Designing a minibinder against antibiotic biosynthesis monooxygenase

Target sequence: MKKLGLLITVKAKKEKGDDVKAFLSNAVNLAREEKETITWYSFQIDESTFGIFDTFEDESGREAHLNGKIAKELMENAPELLAEEPSIKKIDVMSSK

Starting binder sequence: SFEENLDPEDIRVFREMLEEFEELARRSPGDEAAFREFFSRRGAGSEAIAMMSILMRFAYARLKEEEGGPLRVAREFRRRLERAER

Predicted starting complex, target first:
């Protein structure tokens, strides 16, 4: 079971919530190509607040994800879509099933 | 904040990265290709450097078309580095 995670939270600009939702909904296809990303979730908290939670076996996998295509595409779209800088937090997974 | 959790080695690498960004921002503020190259080289580092590079790239992308934008990014991240060094 995966022991490390990454929690990314973003705030959409006014009127851009549907665009962020579409981006994150499609990003799962890129996540499936990441061999070291064990689980990957995108989620919505409210009208303008979205995120990604994903897990990795070790720091190498998380490092690869941070340098990967999803991160690059998020940053390429972020100036148009996001109201503020992303929140990026490393997670130690305490338990899961 | 993220910079509050950097170990000494990451602080040193961040300082070096920021010095290079500052020089580019001073010499060639409008050279988007040079900034793209700068960020390309930095995206393969440690987790901490990757996370910092992501945040700098976001700030650059927001400010690049504003007058003095790259220099404003440099000043913001210099403040973050100074907090990390304390």
């Amino acid at each position: 079971m995966k022991k490390l995670g990454l929690l990314i939270t973003v705030k959409a600009k006014k009127e851009k919530g549907d665009d962020v939702k579409a981006f994150l909904s499609n990003a799962v296809n890129l996540a499936r190509e990441e061999k070291e990303t064990i689980t990957w979730y995108s989620f919505q908290i409210d009208e303008s607040t979205f995120g990604i939670f994903d897990t990795f076996e070790d720091e190498s996998g998380r490092e690869a994800h941070l340098n990967g295509k999803i991160a690059k595409e998020l940053m390429e779209n972020a100036p148009e879509l996001l109201a503020e800088e992303p929140s990026i937090k490393k997670i130690d997974v305490m338990s899961s099933k | 904040s993220f910079e509050e959790n950097l170990d000494p080695e990451d602080i040193r690498v961040f300082r070096e990265m920021l010095e290079e960004f500052e020089e580019l921002a001073r010499r060639s503020p409008g050279d988007e290709a040079a900034f793209r190259e700068f960020f390309s080289r930095r995206g393969a580092g440690s987790e901490a450097i990757a996370m910092m590079s992501i945040l700098m790239r976001f700030a650059y992308a927001r400010l690049k078309e504003e007058e003095g934008g790259p220099l404003r990014v440099a000043r913001e991240f210099r403040r973050r580095l100074e907090r990390a060094e304390r």

All structures and all gains or losses in binding described here are computed predictions, and none has been checked by experiment.

1. Problem: What does F58S, in the binder's third helix, do to the starting design? Solution: The variant scores far below it. Phe58 lies against the target's Ala78 and the loop residues Leu82, Glu84, Glu85 and Pro86, whereas with serine the model finds no reliable binding arrangement. A small polar side chain probably leaves too much of this patch uncovered. The starting design remains the parent sequence, the one on which changes are made.

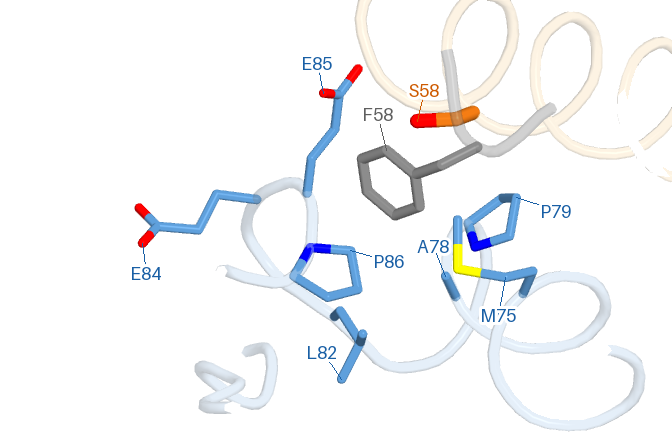
F58S beside target Ala78, Leu82 and Glu84 to Pro86, with the old side chain in gray, the new one in orange and target residues in blue. Each close-up shows one of several predicted models, with close polar atoms joined by dashes; some don't hold up in repeat predictions, and the text doesn't count them.

2. Problem: How does the binder respond to E47K, a charge reversal in helix 3? Solution: The change is predicted to be very harmful. Glu47 forms salt bridges with the target's Arg62 and Lys90 and rests against its Glu63 and Leu66. With lysine, the binder has no dependable placement, plausibly because attraction to those basic residues turns into repulsion.

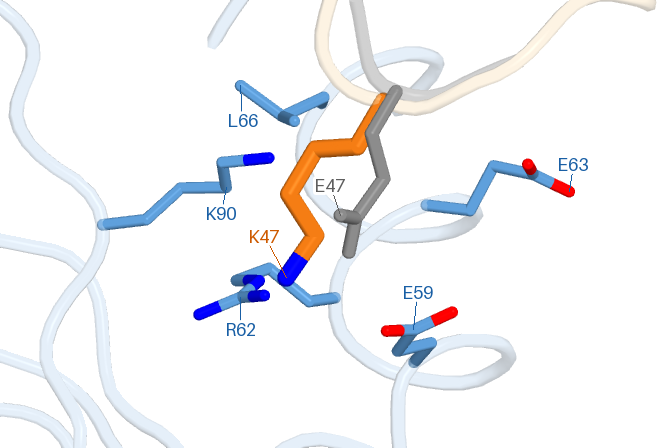
E47K, laid onto the earlier design's pose, with target Arg62, Glu63, Leu66 and Lys90.

3. Problem: What follows from the charge reversal R75E in helix 4? Solution: It is predicted to be harmless, scoring about level with the parent sequence. Neither arginine nor glutamate keeps a steady contact with the target here, which likely explains the indifference to charge. The change is not kept.

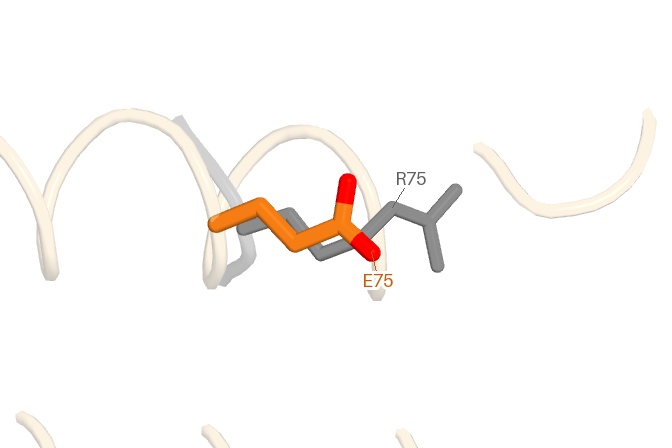
R75E, with no target residue close enough to be drawn.

4. Problem: How does F58I, which puts a branched hydrophobic residue in helix 3, compare with the parent sequence? Solution: It scores far below. The ring's contacts with target Ala78 and the following loop give way to an uncertain binding arrangement. Hydrophobicity alone seems insufficient, since isoleucine lacks the reach and flat face of phenylalanine.

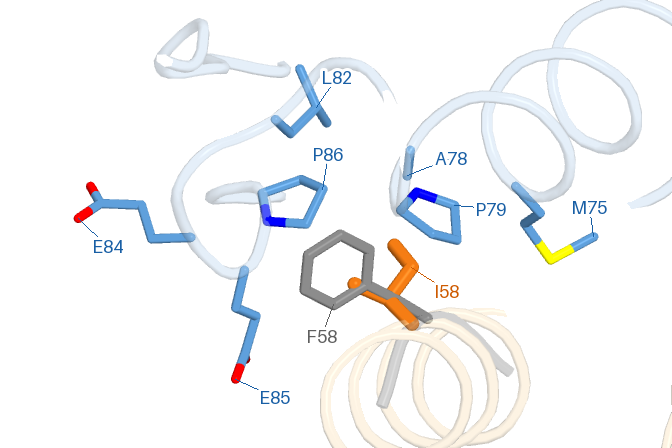
F58I with target Ala78, Pro79, Leu82 and Glu84 to Pro86.

5. Problem: What is the effect of R57Y, in helix 3? Solution: The variant scores far above the parent sequence. Arg57 only grazes the target's Met75 and Glu76, but tyrosine settles against Met75 and Pro79, and the binder's Phe58 now reaches Pro79 too. A broad ring probably covers these nonpolar side chains better than a flexible, charged chain does. This variant becomes the parent sequence.

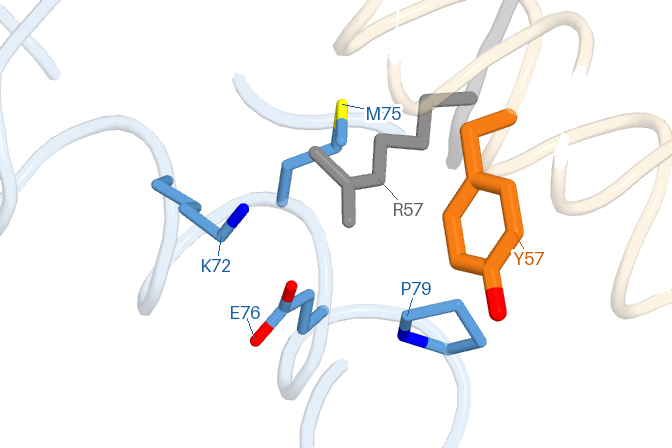
R57Y with target Lys72, Met75, Glu76 and Pro79.

6. Problem: How does S53N, one helical turn earlier, fare? Solution: The change is predicted to be harmful. Serine and asparagine both just brush the target's Met75, so the contacts do not explain the loss. Asparagine's generally poor fit in helices may contribute. Ser53 stays.

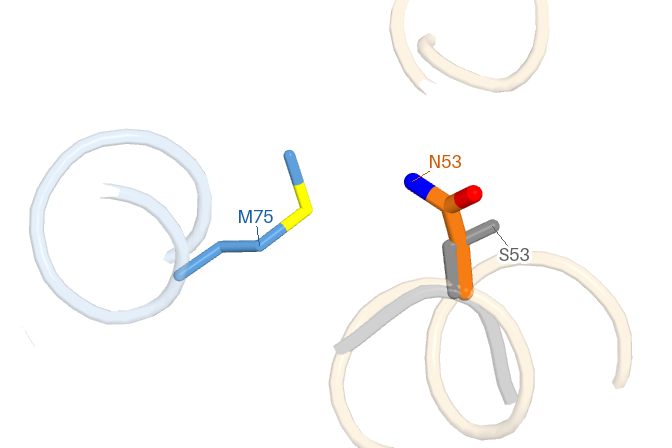
S53N with target Met75.

7. Problem: What happens with S46A, near the start of helix 3? Solution: This change is predicted to be helpful. Ser46 has only a glancing contact with target Glu63; alanine lightly touches both Glu63 and Asn67, and the binder's Leu55 gains packing against target Pro86. With so little altered locally, the benefit may come from alanine's preference for helices. Ala46 joins Tyr57 in the parent sequence.

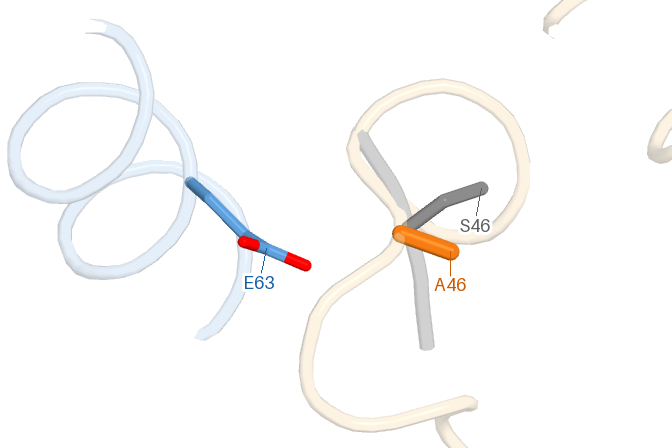
S46A with target Glu63.

8. Problem: What does G45A do in the loop leading into helix 3? Solution: The variant scores below the parent sequence. The backbone hydrogen bond from this position switches from target Glu63 to Asn67. Farther away, the binder's Arg62 loses a hydrogen bond to the backbone of target Leu82 and moves away from the like charge of Lys13. Glycine may allow a loop shape that seats the helix better, and it is retained.

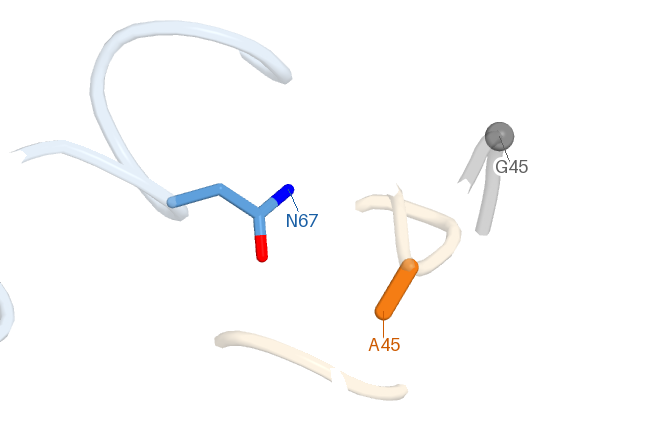
G45A with target Asn67, the old binder laid onto the new pose.

9. Problem: How is M51F, in helix 3, received? Solution: It is predicted to be very harmful. Met51 nestles against Leu66 on a target helix and Ile88 and Lys90 on a target strand. With phenylalanine, no convincing complex emerges. The rigid ring is probably too bulky for a space to which methionine can adapt.

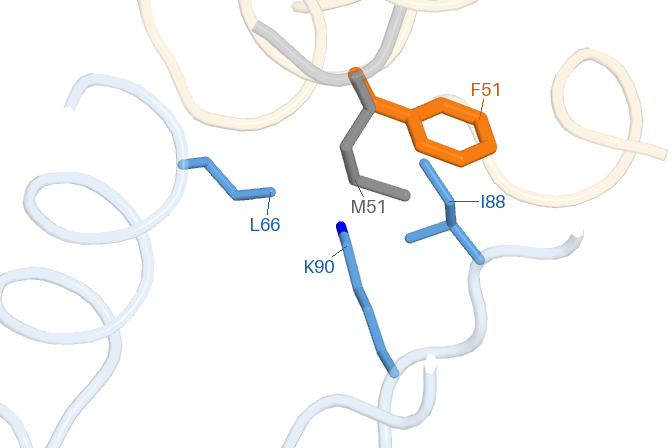
M51F with target Leu66, Ile88 and Lys90.

10. Problem: Where does F58R, with its long charged side chain, stand against the parent sequence? Solution: It scores far below. Phe58 by now touches target Pro79 as well as Ala78 and the loop from Leu82 to Pro86, and arginine leaves the binder without a well-defined position. Although target Glu84 and Glu85 are acidic, the site appears to favor ring packing over an opposite charge.

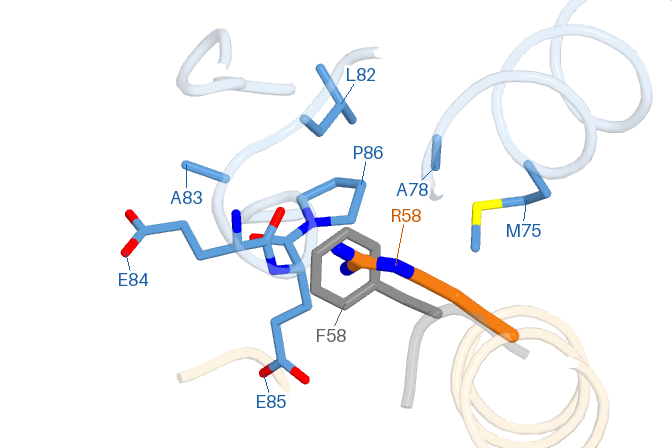
F58R with target Ala78 and Leu82 to Pro86.

11. Problem: What comes of M51Q, which swaps in a polar side chain of similar size? Solution: The prediction is that it is very harmful. Methionine's packing against target Leu66, Ile88 and Lys90 is replaced by an unreliable binding arrangement. An amide is likely costly to bury beside leucine and isoleucine. Together with M51F, this suggests that the position needs both flexibility and nonpolar character.

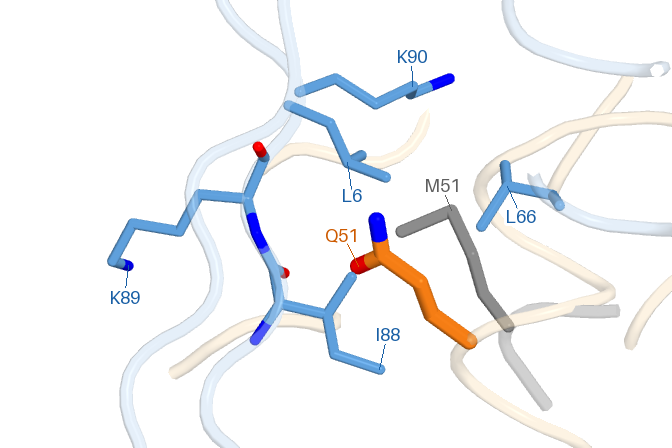
M51Q, laid onto the earlier design's pose, with target Leu66, Ile88, Lys89 and Lys90.

12. Problem: How does Y57H, an exchange of one ring for another, turn out? Solution: The variant scores far below the parent sequence. Tyr57 covers target Met75 and Pro79, while the histidine variant cannot be placed with confidence. The smaller, more polar ring may cover them poorly. That is at most a partial explanation, since the starting design holds its position with an arginine that hardly touches the target.

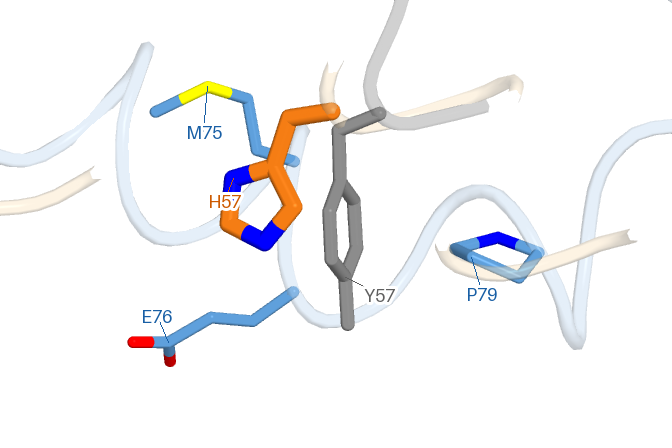
Y57H with target Met75, Glu76 and Pro79.

13. Problem: What does adding a hydroxyl through F58Y do? Solution: The change is predicted to be helpful. Tyrosine keeps the packing against target Ala78, Pro79, Leu82, Glu84 and Glu85 and adds hydrogen bonds to the backbone of Leu82, Ala83 and Glu84. It gives up target Pro86, which the binder's Ile54 picks up. The binder's Phe39 also gains contact with target Met75, while its Arg62 loses the hydrogen bond to Leu82. The hydroxyl probably satisfies exposed backbone groups in the loop while the ring preserves the fit. Tyr58 enters the parent sequence.

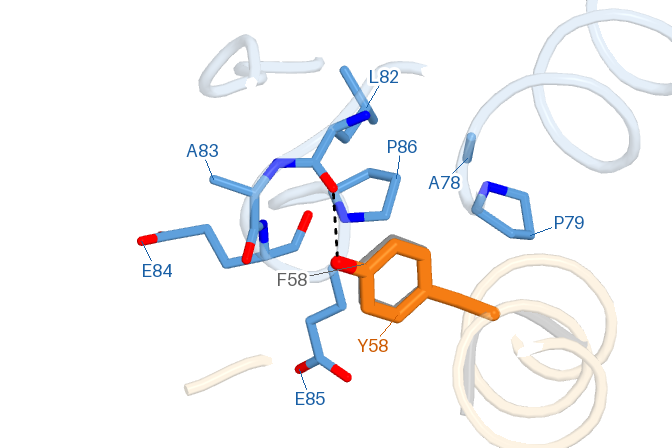
F58Y with target Ala78, Pro79 and Leu82 to Pro86.

14. Problem: What is the result of R62A, in the binder's helix 3? Solution: The variant scores far below the parent sequence. The binder's Arg62 sits near the target's Lys13, so removing a like charge might be expected to help, yet alanine yields no trustworthy complex. The contacts do not account for this. A long, polar side chain may support the binder's own structure here.

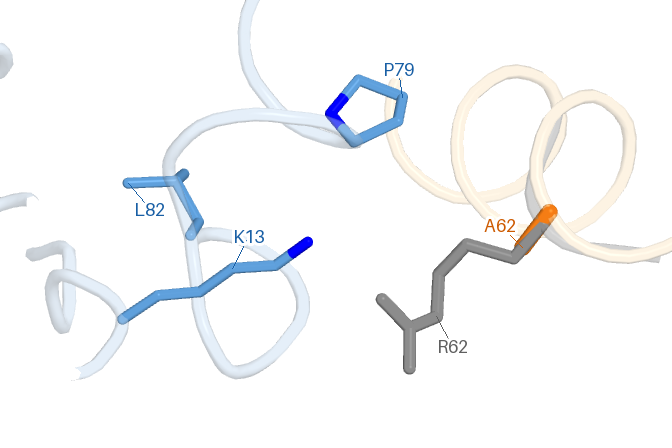
R62A, laid onto the earlier design's pose, with target Lys13, Pro79 and Leu82.

15. Problem: How does enlarging a helix 3 residue with A50L work out? Solution: It is predicted to be harmful. Ala50 rests on target Leu66. Leucine touches both Leu66 and Asn67, but the binder's Phe39 loses its packing against target Met75. The extra bulk may push the surfaces apart nearby, so Ala50 stays.

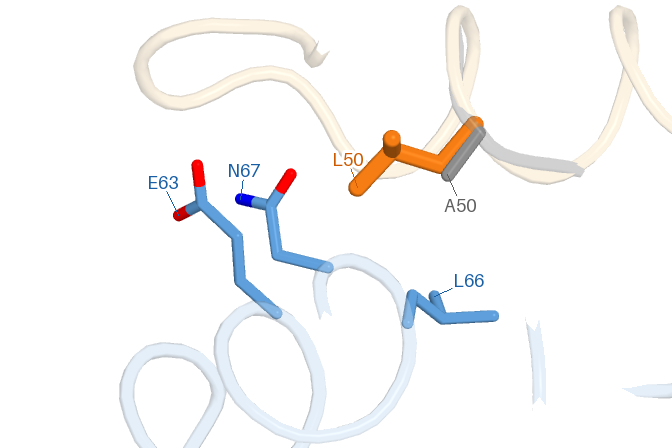
A50L with target Glu63, Leu66 and Asn67.

16. Problem: What about F39M, in helix 2? Solution: This variant scores below the parent sequence. Phe39 presses against target Met75, which methionine only skims. The ring likely offers a broader, firmer surface for that side chain, and it is retained.

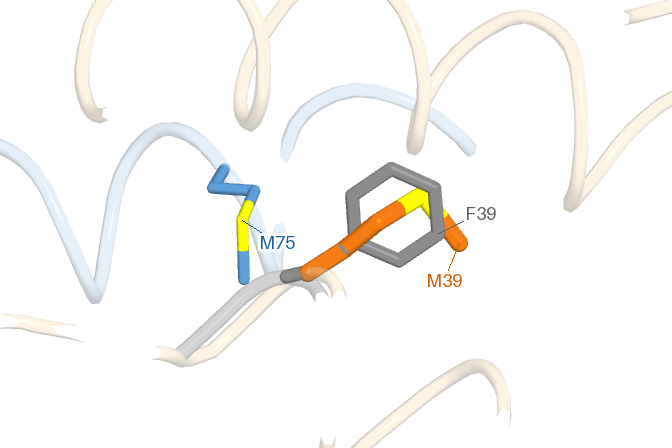
F39M with target Met75.

17. Problem: How does I54Y, in the middle of helix 3, compare? Solution: The change is predicted to be harmful. Ile54 fits against target Met75, Pro86 and Ile88. Tyrosine keeps Met75 but trades the other two for Ala71, Lys72 and a hydrogen bond to the backbone of Leu66. The binder's Tyr57 and Tyr58 gain target Glu76 and Pro86, respectively, but its Phe39 loses packing on Met75, its Arg42 on Asn67 and its Tyr58 on Leu82. The new contacts apparently do not repay the disruption of a compact hydrophobic fit.

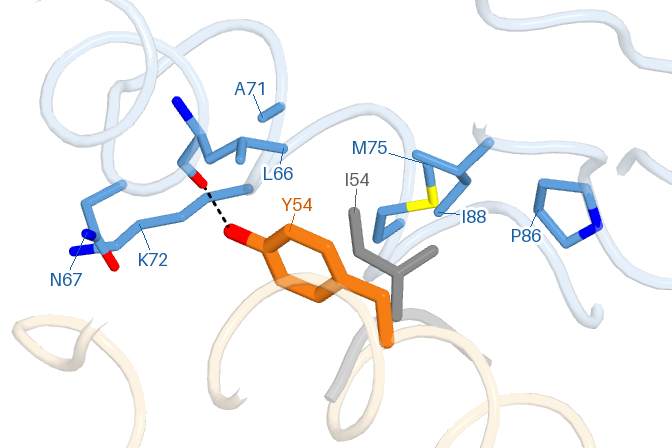
I54Y with target Leu66, Ala71, Lys72, Met75, Pro86 and Ile88.

18. Problem: What does R62Q do to the binder? Solution: It is predicted to be harmless, with no clear gain or loss. Glutamine removes the like charge near target Lys13 and makes faint contact with Pro79. Set beside R62A, this suggests that the length or polarity of the side chain matters more than its charge. The parent sequence keeps arginine.

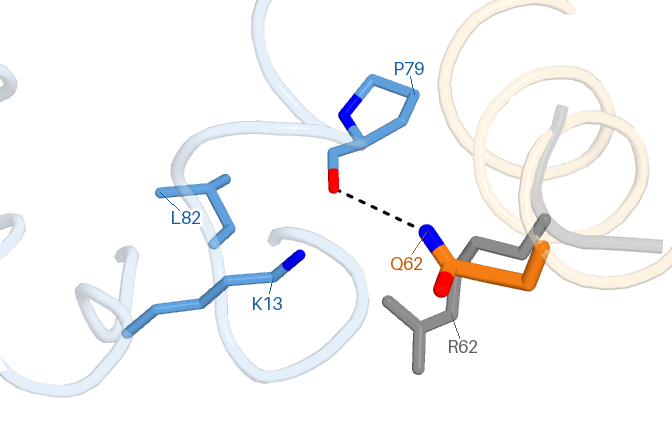
R62Q with target Lys13, Pro79 and Leu82.

19. Problem: How does Y58I fare in the current parent sequence? Solution: The variant scores far below it. Isoleucine touches target Met75, Ala78 and Pro86, but tyrosine's backbone hydrogen bonds are gone, along with its packing on Pro79, Leu82, Glu84 and Glu85. The backbone of binder Ala44 and Gly45 gains hydrogen bonds to target Asn67, while binder Phe39, Arg42 and Ile54 lose packing on Met75, Asn67 and Pro86, respectively. As with F58I, the shorter side chain seems unable to span the loop.

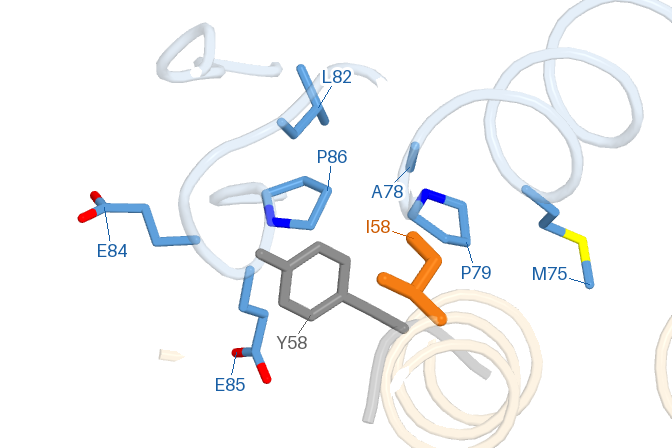
Y58I with target Met75, Ala78, Pro79, Leu82 and Glu84 to Pro86.

The best design carries S46A, R57Y and F58Y. It scores far above the starting design, and its interface is predicted with confidence.

Final binder sequence: SFEENLDPEDIRVFREMLEEFEELARRSPGDEAAFREFFSRRGAGAEAIAMMSILMYYAYARLKEEEGGPLRVAREFRRRLERAER

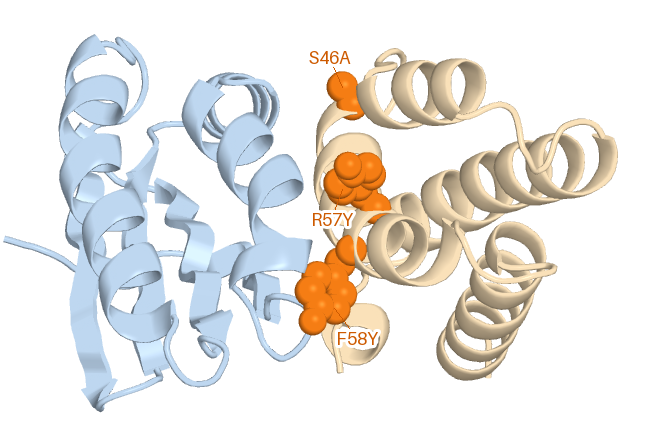
The whole final complex, with the target in pale blue, the binder in pale orange and the side chains that differ from the start as orange spheres.

For this target, the predictions favor a binder whose third helix carries most of the interface. Position 58 needs an aromatic ring, preferably tyrosine, which packs beside target Ala78 and Pro79 and hydrogen-bonds to the loop backbone from Leu82 to Glu84. Tyrosine at 57 covers target Met75 and Pro79, and Phe39 supports it at Met75. Flexible, nonpolar Met51 and compact Ile54 suit the hydrophobic surface around target Leu66 and Ile88. Position 47 favors an acid facing target Arg62 and Lys90. The binder's Asp7 and Asp10 also pair with Lys90, and its Arg80 with target Glu85, though no variant tests them.

Small residues are favored along the approach to this interface: glycine at 45, alanine at 46 and 50, and serine rather than asparagine at 53. Binder position 62 accepts a long polar side chain, either arginine or glutamine. The predictions advise against serine, isoleucine or arginine at 58, histidine at 57, a positive charge at 47, a ring or an amide at 51, added bulk at 50 or 54, methionine at 39 and alanine at 62.